The target is TusB, a subunit of a sulfurtransferase complex from Alcanivorax, and the binder is a 122-residue nanobody. All structures and binding outcomes here come from computation, and none has been measured.

Target sequence: MLHLLGFSPDDDNTRQRFSALYTPGDICVFTDAGLLLATRLELKGDGYLLAHASLQLPDSALPVIDHAGLITLIAEHGPCTSWY

Starting nanobody: QWQLVESGGGLVQAGGSLRLSCTASGFTYPLIHTGWYRQTAGNEREWVAFIFSNGGTIYADSVKGRFTISRDNAKNTVYLQMNSLKPEDTAVYYCAADPYYGSTFEDYEPYWGQGTPVTVSS

Predicted structure:
Amino acid sequence: MLHLLGFSPDDDNTRQRFSALYTPGDICVFTDAGLLLATRLELKGDGYLLAHASLQLPDSALPVIDHAGLITLIAEHGPCTSWY
Amino acid sequence: QWQLVESGGGLVQAGGSLRLSCTASGFTYPLIHTGWYRQTAGNEREWVAFIFSNGGTIYADSVKGRFTISRDNAKNTVYLQMNSLKPEDTAVYYCAADPYYGSTFEDYEPYWGQGTPVTVSS
């Protein structure tokens, strides 16, 4: 499963619902306020940053993708769940 | 003892500008990111803009192109320059700092300032 994470870390309800579904091998794409999560979440699979321009995060080596890259991931990996 | 002190809020006409400041003191460890949330009465708090320890920035879609976040490390201060203000920007603006220690994905516990009110009249 591919997860698109756009919620703010202070959204406790969405964070809990995501954690209940996130399983080993799932792919995470971090966007918007969800970029704050990329430095905290212990990944159980591949992770990507959906960039706004040339963003670099501290302590993250995750690859940066654009919208076309996201579309490609969805086409290759099937079901996508968005968390906002 | 730690403190986040906001300043710069006030009343401004639509189309005007304000600069908010958040000065941090008393922290004994690095902060992952610092930035701004805002809240209107009866609504959930929403994120506005954040600056990471390495200088990277993120903005909510509603403020992109109008707001700029920056940091002065010598003053331990983060600024939010708010241009082209709209009545929809009326809110209490909170500075928030994400601690490296004690805050996790499962238990997000940022430090919060007291809030500074911003009113944008039409």

The site on TusB combines helical residues, including R15, F18, L36 and L37, with loop residues such as P9, D10, R40, L41 and L55 through D59. Numbering runs sequentially along each chain and follows no antibody scheme. Each trial edits the baseline, meaning the best design so far, and is compared with it.

What is the impact of P110I, which replaces a CDR3 proline that has no steady contact with the target?

Positive, by prediction, and the edit joins the baseline. I110 rests against target P9 and D10. Binder Y108 leaves target D10, gaining contact with R15 and L37 and a hydrogen bond to the L36 backbone. The benefit may come from both the added nonpolar surface and the resettled tyrosine.

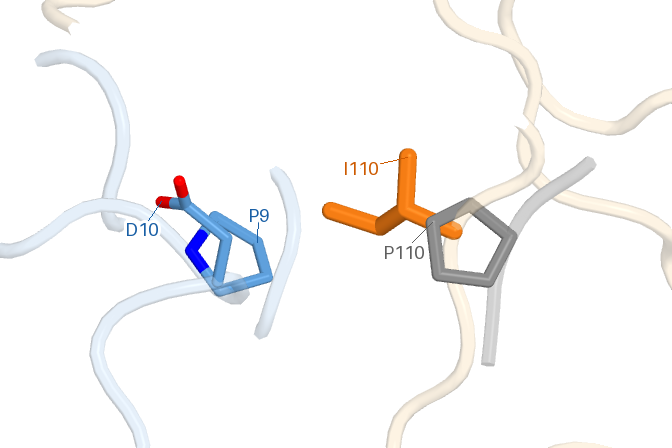
P110I beside target P9 and D10, with the old side chain in gray, the new one in orange and target residues in blue. Only one of the repeated predictions is pictured each time, with dashes for its possible hydrogen bonds; the text goes by what most predictions agree on, which may be fewer bonds.

Y108 in CDR3 lies against target P9, R15, L37 and R40 and hydrogen-bonds to the L36 backbone. Can Y108D be regarded as beneficial?

No, it is predicted to be highly detrimental, and no reliable binding pose emerges. Aspartate could attract the arginines, but it probably cannot replace the ring's broad surface or the hydroxyl's reach.

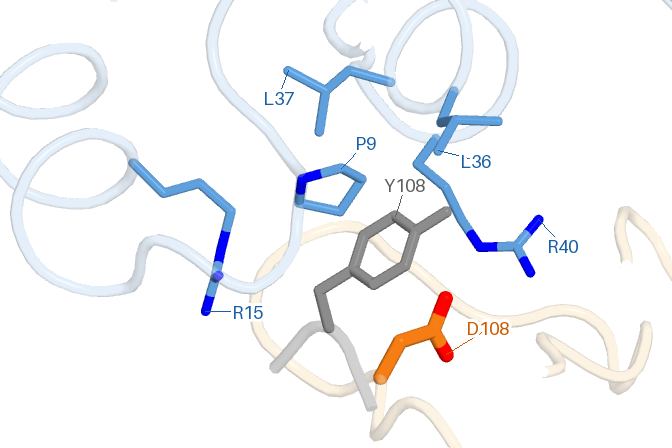
Y108D laid onto the baseline's pose, with target P9, R15, L36, L37 and R40.

How does affinity respond to Y100A, which trims a CDR3 tyrosine that only grazes target R40 and D59?

There is no discernible effect on predicted affinity, so the baseline stands. Alanine still brushes R40, suggesting that the ring contributes little here.

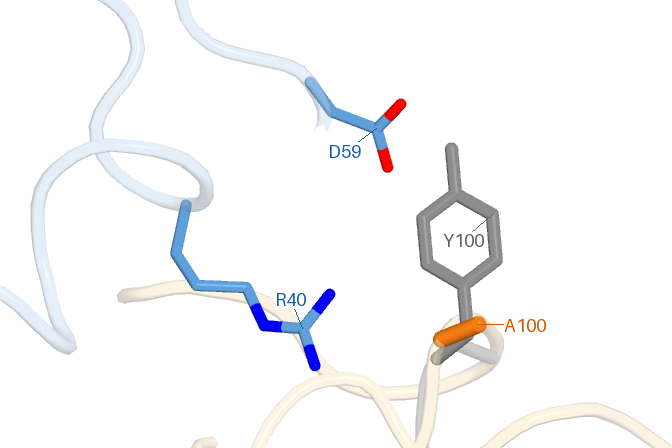
Y100A with target R40 and D59.

What would you expect from I110R, which puts a positive charge where CDR3's isoleucine meets target P9 and D10?

Binding is expected to weaken sharply, and the nanobody cannot be placed with confidence. Although D10 offers an opposite charge, a long, charged side chain probably sits poorly against the nonpolar ring of P9.

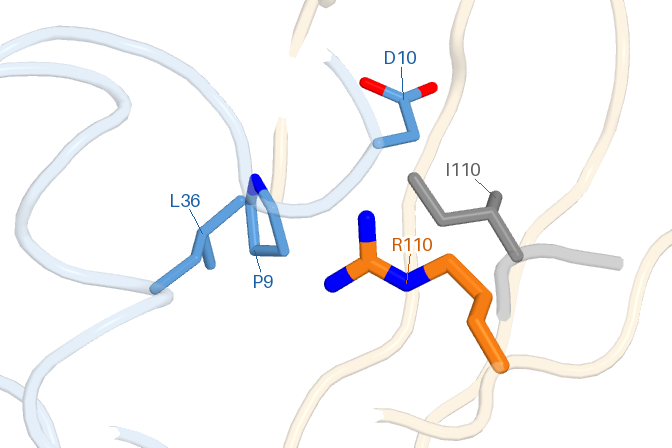
I110R near target P9, D10 and L36.

F52 in CDR2 presses against target L36, L57 and P58. Would F52M count as an affinity-maturing edit?

No, it erodes predicted affinity. Methionine reaches the same residues, but contacts shift elsewhere, and binder Y37 loses its hydrogen bond to target S8. A flat, rigid ring may fit this hydrophobic patch better than a flexible chain.

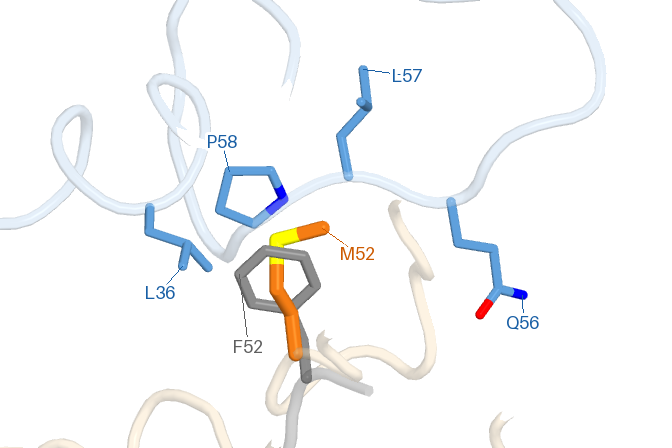
F52M with target L36, Q56, L57 and P58.

How would you describe the impact of T104V, at a CDR3 threonine in only faint contact with target R40?

Strongly negative in the prediction, with no dependable pose. So slight a contact does not explain the result. Valine is similar in size but lacks the hydroxyl, which may help hold the loop in shape.

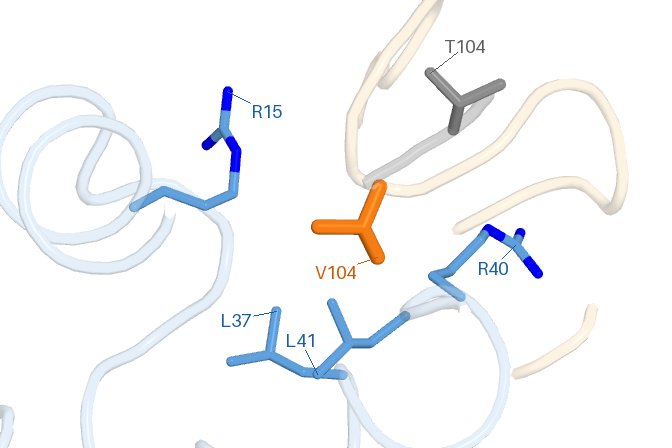
T104V laid onto the baseline's pose, with target R15, L37, R40 and L41.

The backbone of S103 in CDR3 hydrogen-bonds to target R40. Does S103Y help the nanobody engage?

No, modelled binding is far worse, and the pose becomes uncertain. Tyrosine has the same backbone atoms, so the likelier trouble is that its bulk, or the loss of serine's small polar group, disturbs the loop.

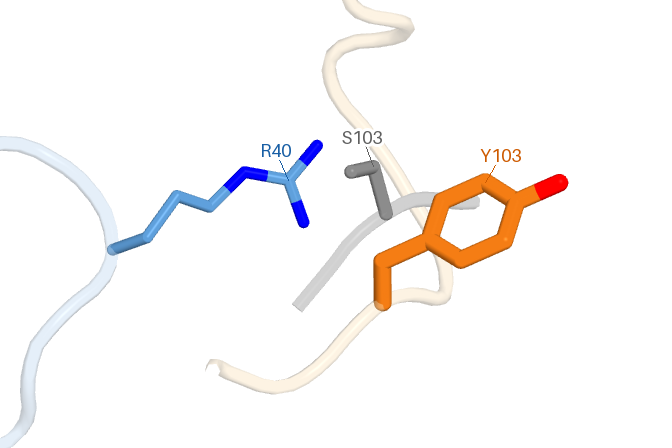
S103Y beside target R40.

What is the effect on affinity of I32M, where a CDR1 isoleucine skims target R40 and P58?

Computed affinity is about the same, and the edit is not kept. Methionine settles against target T39, R40 and P58, while binder Y100 gains a hydrogen bond to target D59. The cost of ordering a flexible side chain may offset these contacts.

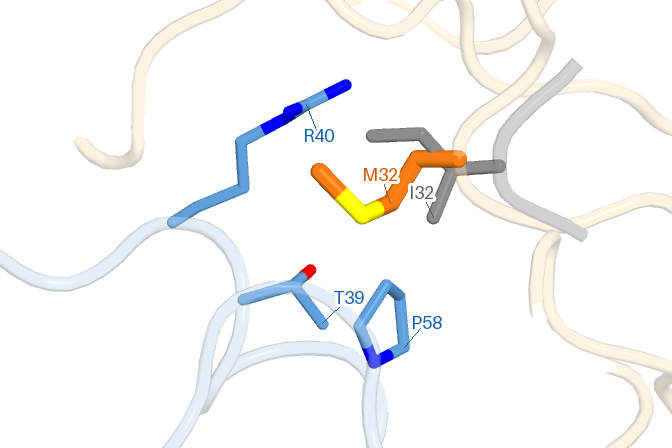
I32M with target T39, R40 and P58.

N54 in CDR2 hydrogen-bonds to the backbone of target Q56 and leans on P58. What should N54M do to binding, if anything?

It is predicted to weaken it. Methionine touches target D59 instead, and binder F52 and I58 lose some of their leucine contacts. The asparagine's amide probably anchors this loop through a bond that methionine cannot reproduce.

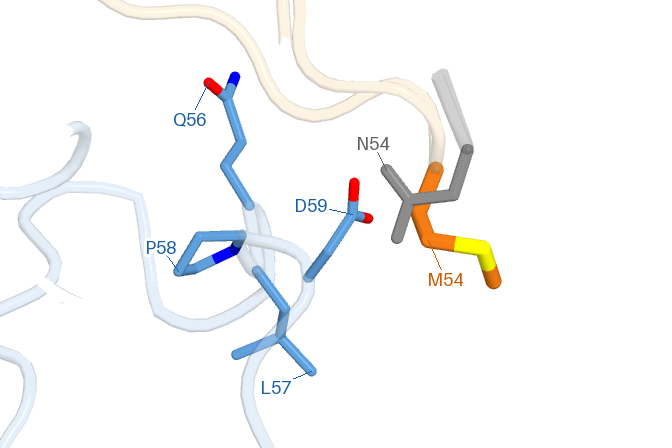
N54M with target Q56, L57, P58 and D59.

F105 in CDR3 nestles among target R15, F18, L37, R40 and L41, its backbone hydrogen-bonded to R15. Does F105I mature affinity?

No, predicted affinity falls steeply, and no convincing complex forms. Hydrophobicity alone seems insufficient, since a smaller, branched side chain is unlikely to fill this pocket as the aromatic ring does.

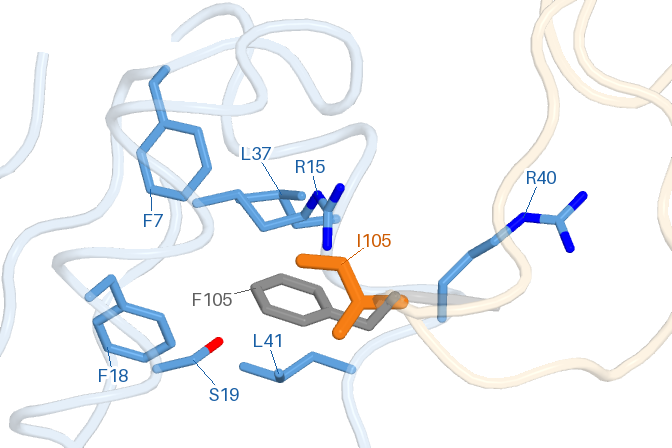
F105I among target F7, R15, F18, S19, L37, R40 and L41.

What impact does N54Y have, given that this CDR2 asparagine bonds to the target's Q56 backbone and touches P58?

A strongly negative one is predicted, with the nanobody's placement left in doubt. Like methionine, tyrosine lacks the short amide, and its rigid bulk may also crowd the target loop.

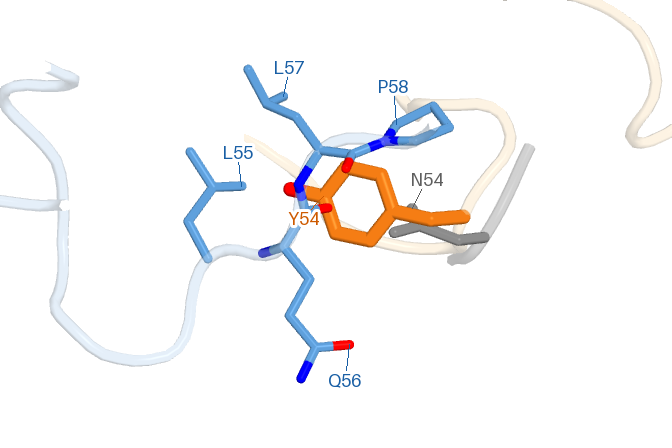
N54Y laid onto the baseline's pose, with target L55, Q56, L57 and P58.

Is Y108E beneficial, replacing the CDR3 tyrosine that spans target P9, R15, L37 and R40 and bonds to the L36 backbone?

No, it is computed to be very harmful and yields no trustworthy pose. Glutamate reaches farther than aspartate yet also fails, which suggests that a negative charge is no substitute for the ring.

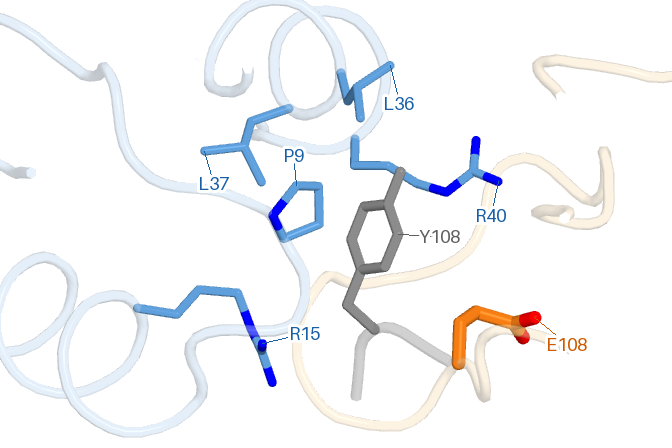
Y108E laid onto the baseline's pose, with target P9, R15, L36, L37 and R40.

How is affinity affected by I32D, which puts an acid where CDR1's isoleucine lightly brushes target R40 and P58?

Predicted affinity hardly moves, so isoleucine stays. Aspartate forms a salt bridge with R40, but the cost of shedding water may cancel the gain, particularly as binder D98 already pairs with that arginine.

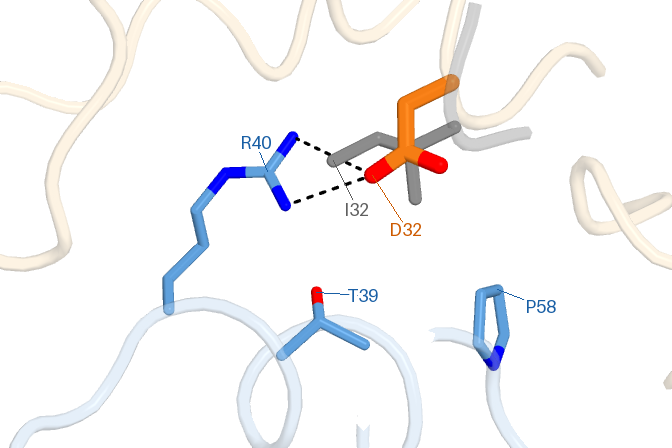
I32D with target T39, R40 and P58.

H33 in CDR1 sits against target L36. What would you expect H33Y to do to binding?

It is predicted to strengthen it greatly, and the edit joins P110I in the baseline. Tyrosine still contacts L36, which binder I58 now also reaches, while binder I32 and F52 meet target T39. Some CDR3 contacts lapse, including hydrogen bonds made by binder P99 and Y108. The larger, less polar ring probably covers the leucine better and helps its neighbors settle.

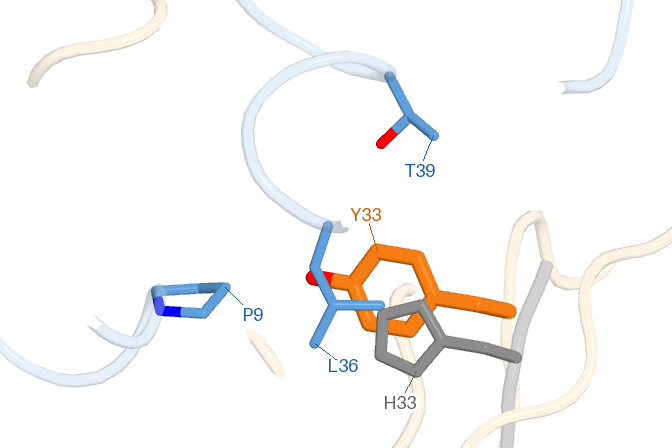
H33Y with target P9, L36 and T39.

CDR3's F105 still packs among target R15, F18, L37, R40 and L41, with a backbone bond to R15. How would you describe the impact of F105D?

Severely negative, according to the prediction. Aspartate only grazes R40 and L41, and binder Y100, Y101 and E106 lose contacts too. A small, charged group is probably ill suited to a largely hydrophobic pocket where even isoleucine falls short.

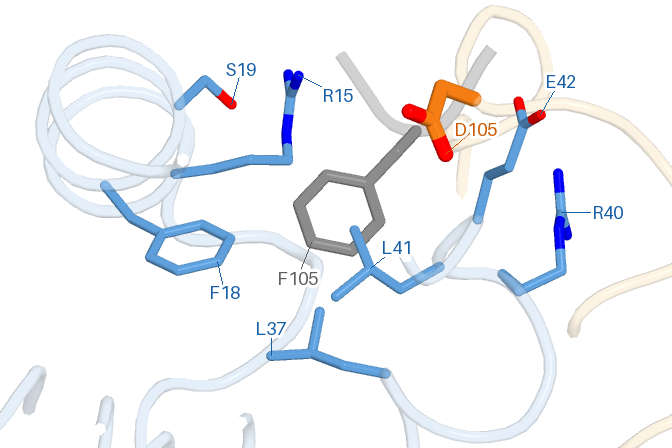
F105D with target R15, F18, S19, L37, R40, L41 and E42.

D98 in CDR3 forms a salt bridge with target R40. Can D98Y be considered helpful?

No, predicted binding is much poorer, with no well-defined pose. Tyrosine removes the negative charge facing R40 and may be too large for the space.

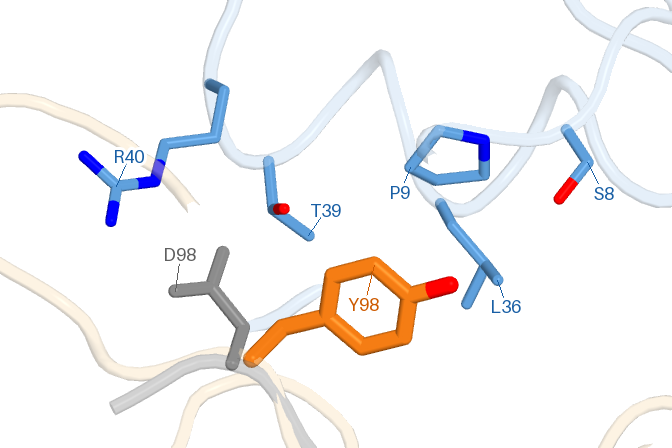
D98Y laid onto the baseline's pose, with target S8, P9, L36, T39 and R40.

What happens to affinity with D98E, which lengthens the CDR3 acid paired with target R40?

Predicted affinity increases, and the edit is carried forward. The salt bridge persists, and R40 gains hydrogen bonds to the backbones of binder P99, Y100 and S103, while giving up one to Y101 and its packing against Y100. The extra methylene may position the arginine where the loop can grip it better.

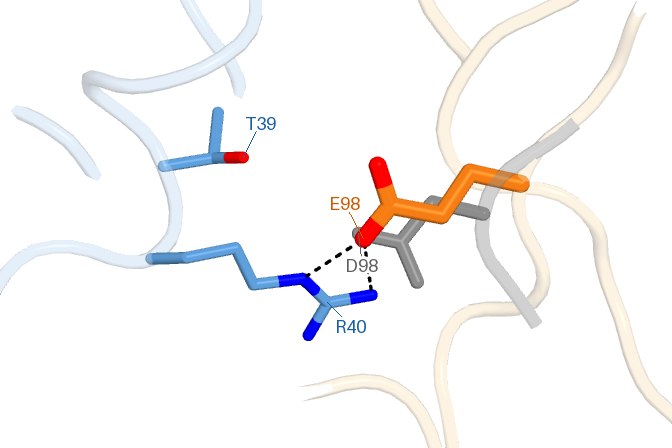
D98E with target T39 and R40.

In this baseline, I110 in CDR3 makes only glancing contact with target P9. What is I110Q likely to do?

It is expected to weaken binding. Glutamine just reaches target D10, which binder Y37 now contacts, and binder Y108 loses target L37. A nonpolar side chain of isoleucine's size may matter here partly by supporting Y108.

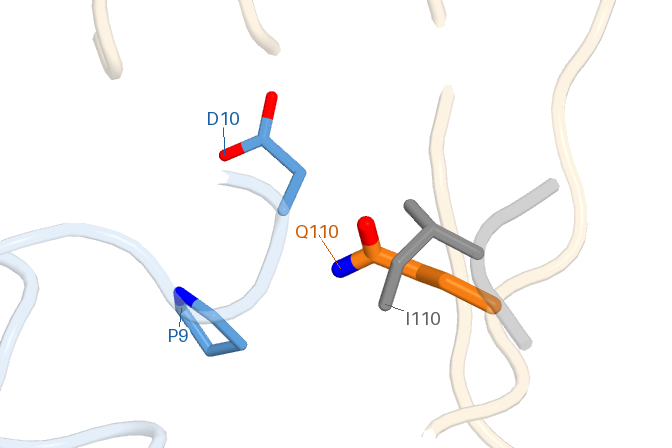
I110Q beside target P9 and D10.

G56 in CDR2 scarcely meets target L55 and Q56. Would G56M be an affinity-maturing edit?

No, modelled affinity drops substantially. Methionine contacts L55, but binder I58 loses that leucine and binder I32 loses target P58, while some contacts form elsewhere. The added side chain may displace its neighbors, or the turn may need glycine's flexibility.

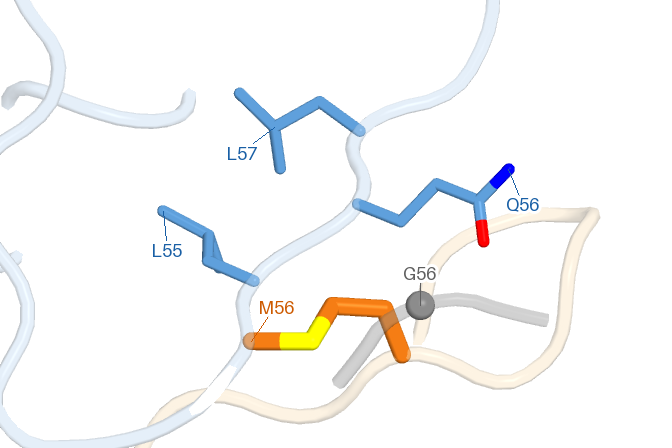
G56M with target L55, Q56 and L57.

Which design comes out best overall?

The nanobody carrying H33Y, D98E and P110I is predicted to bind far better than the start, and its interface is modelled with confidence.

Final sequence: QWQLVESGGGLVQAGGSLRLSCTASGFTYPLIYTGWYRQTAGNEREWVAFIFSNGGTIYADSVKGRFTISRDNAKNTVYLQMNSLKPEDTAVYYCAAEPYYGSTFEDYEIYWGQGTPVTVSS

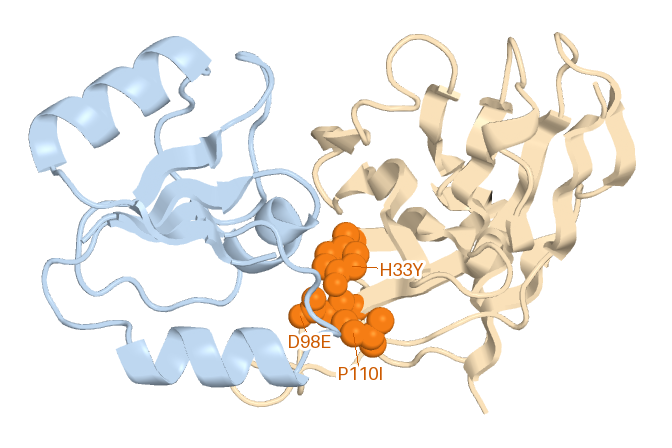
The whole final complex, with the target in pale blue, the binder in pale orange and the side chains changed by H33Y, D98E and P110I as orange spheres.

What does this target want from a binder?

The predictions favor aromatic rings on its hydrophobic surfaces: binder F105 in the pocket by target F18, L37 and L41, binder Y108 across target P9 and L37, and binder Y33 and F52 around target L36. Binder F50 and I58 also cover L36, though no trial tests them. Target R40 is best served by an acid at binder position 98, preferably glutamate, together with hydrogen bonds from the CDR3 backbone. Elsewhere on the binder, isoleucine is preferred at 110, and asparagine at 54, where it bonds to the target's backbone.

The predictions disfavor acids in place of the binder's rings at 105 and 108, aliphatic substitutes at 52 and 105, and arginine or glutamine at 110. They also favor leaving G56, S103 and T104 alone, despite their modest contacts. Binder positions 32 and 100 tolerate the edits tried, and position 32 shows that an extra contact, even a salt bridge, need not improve predicted binding.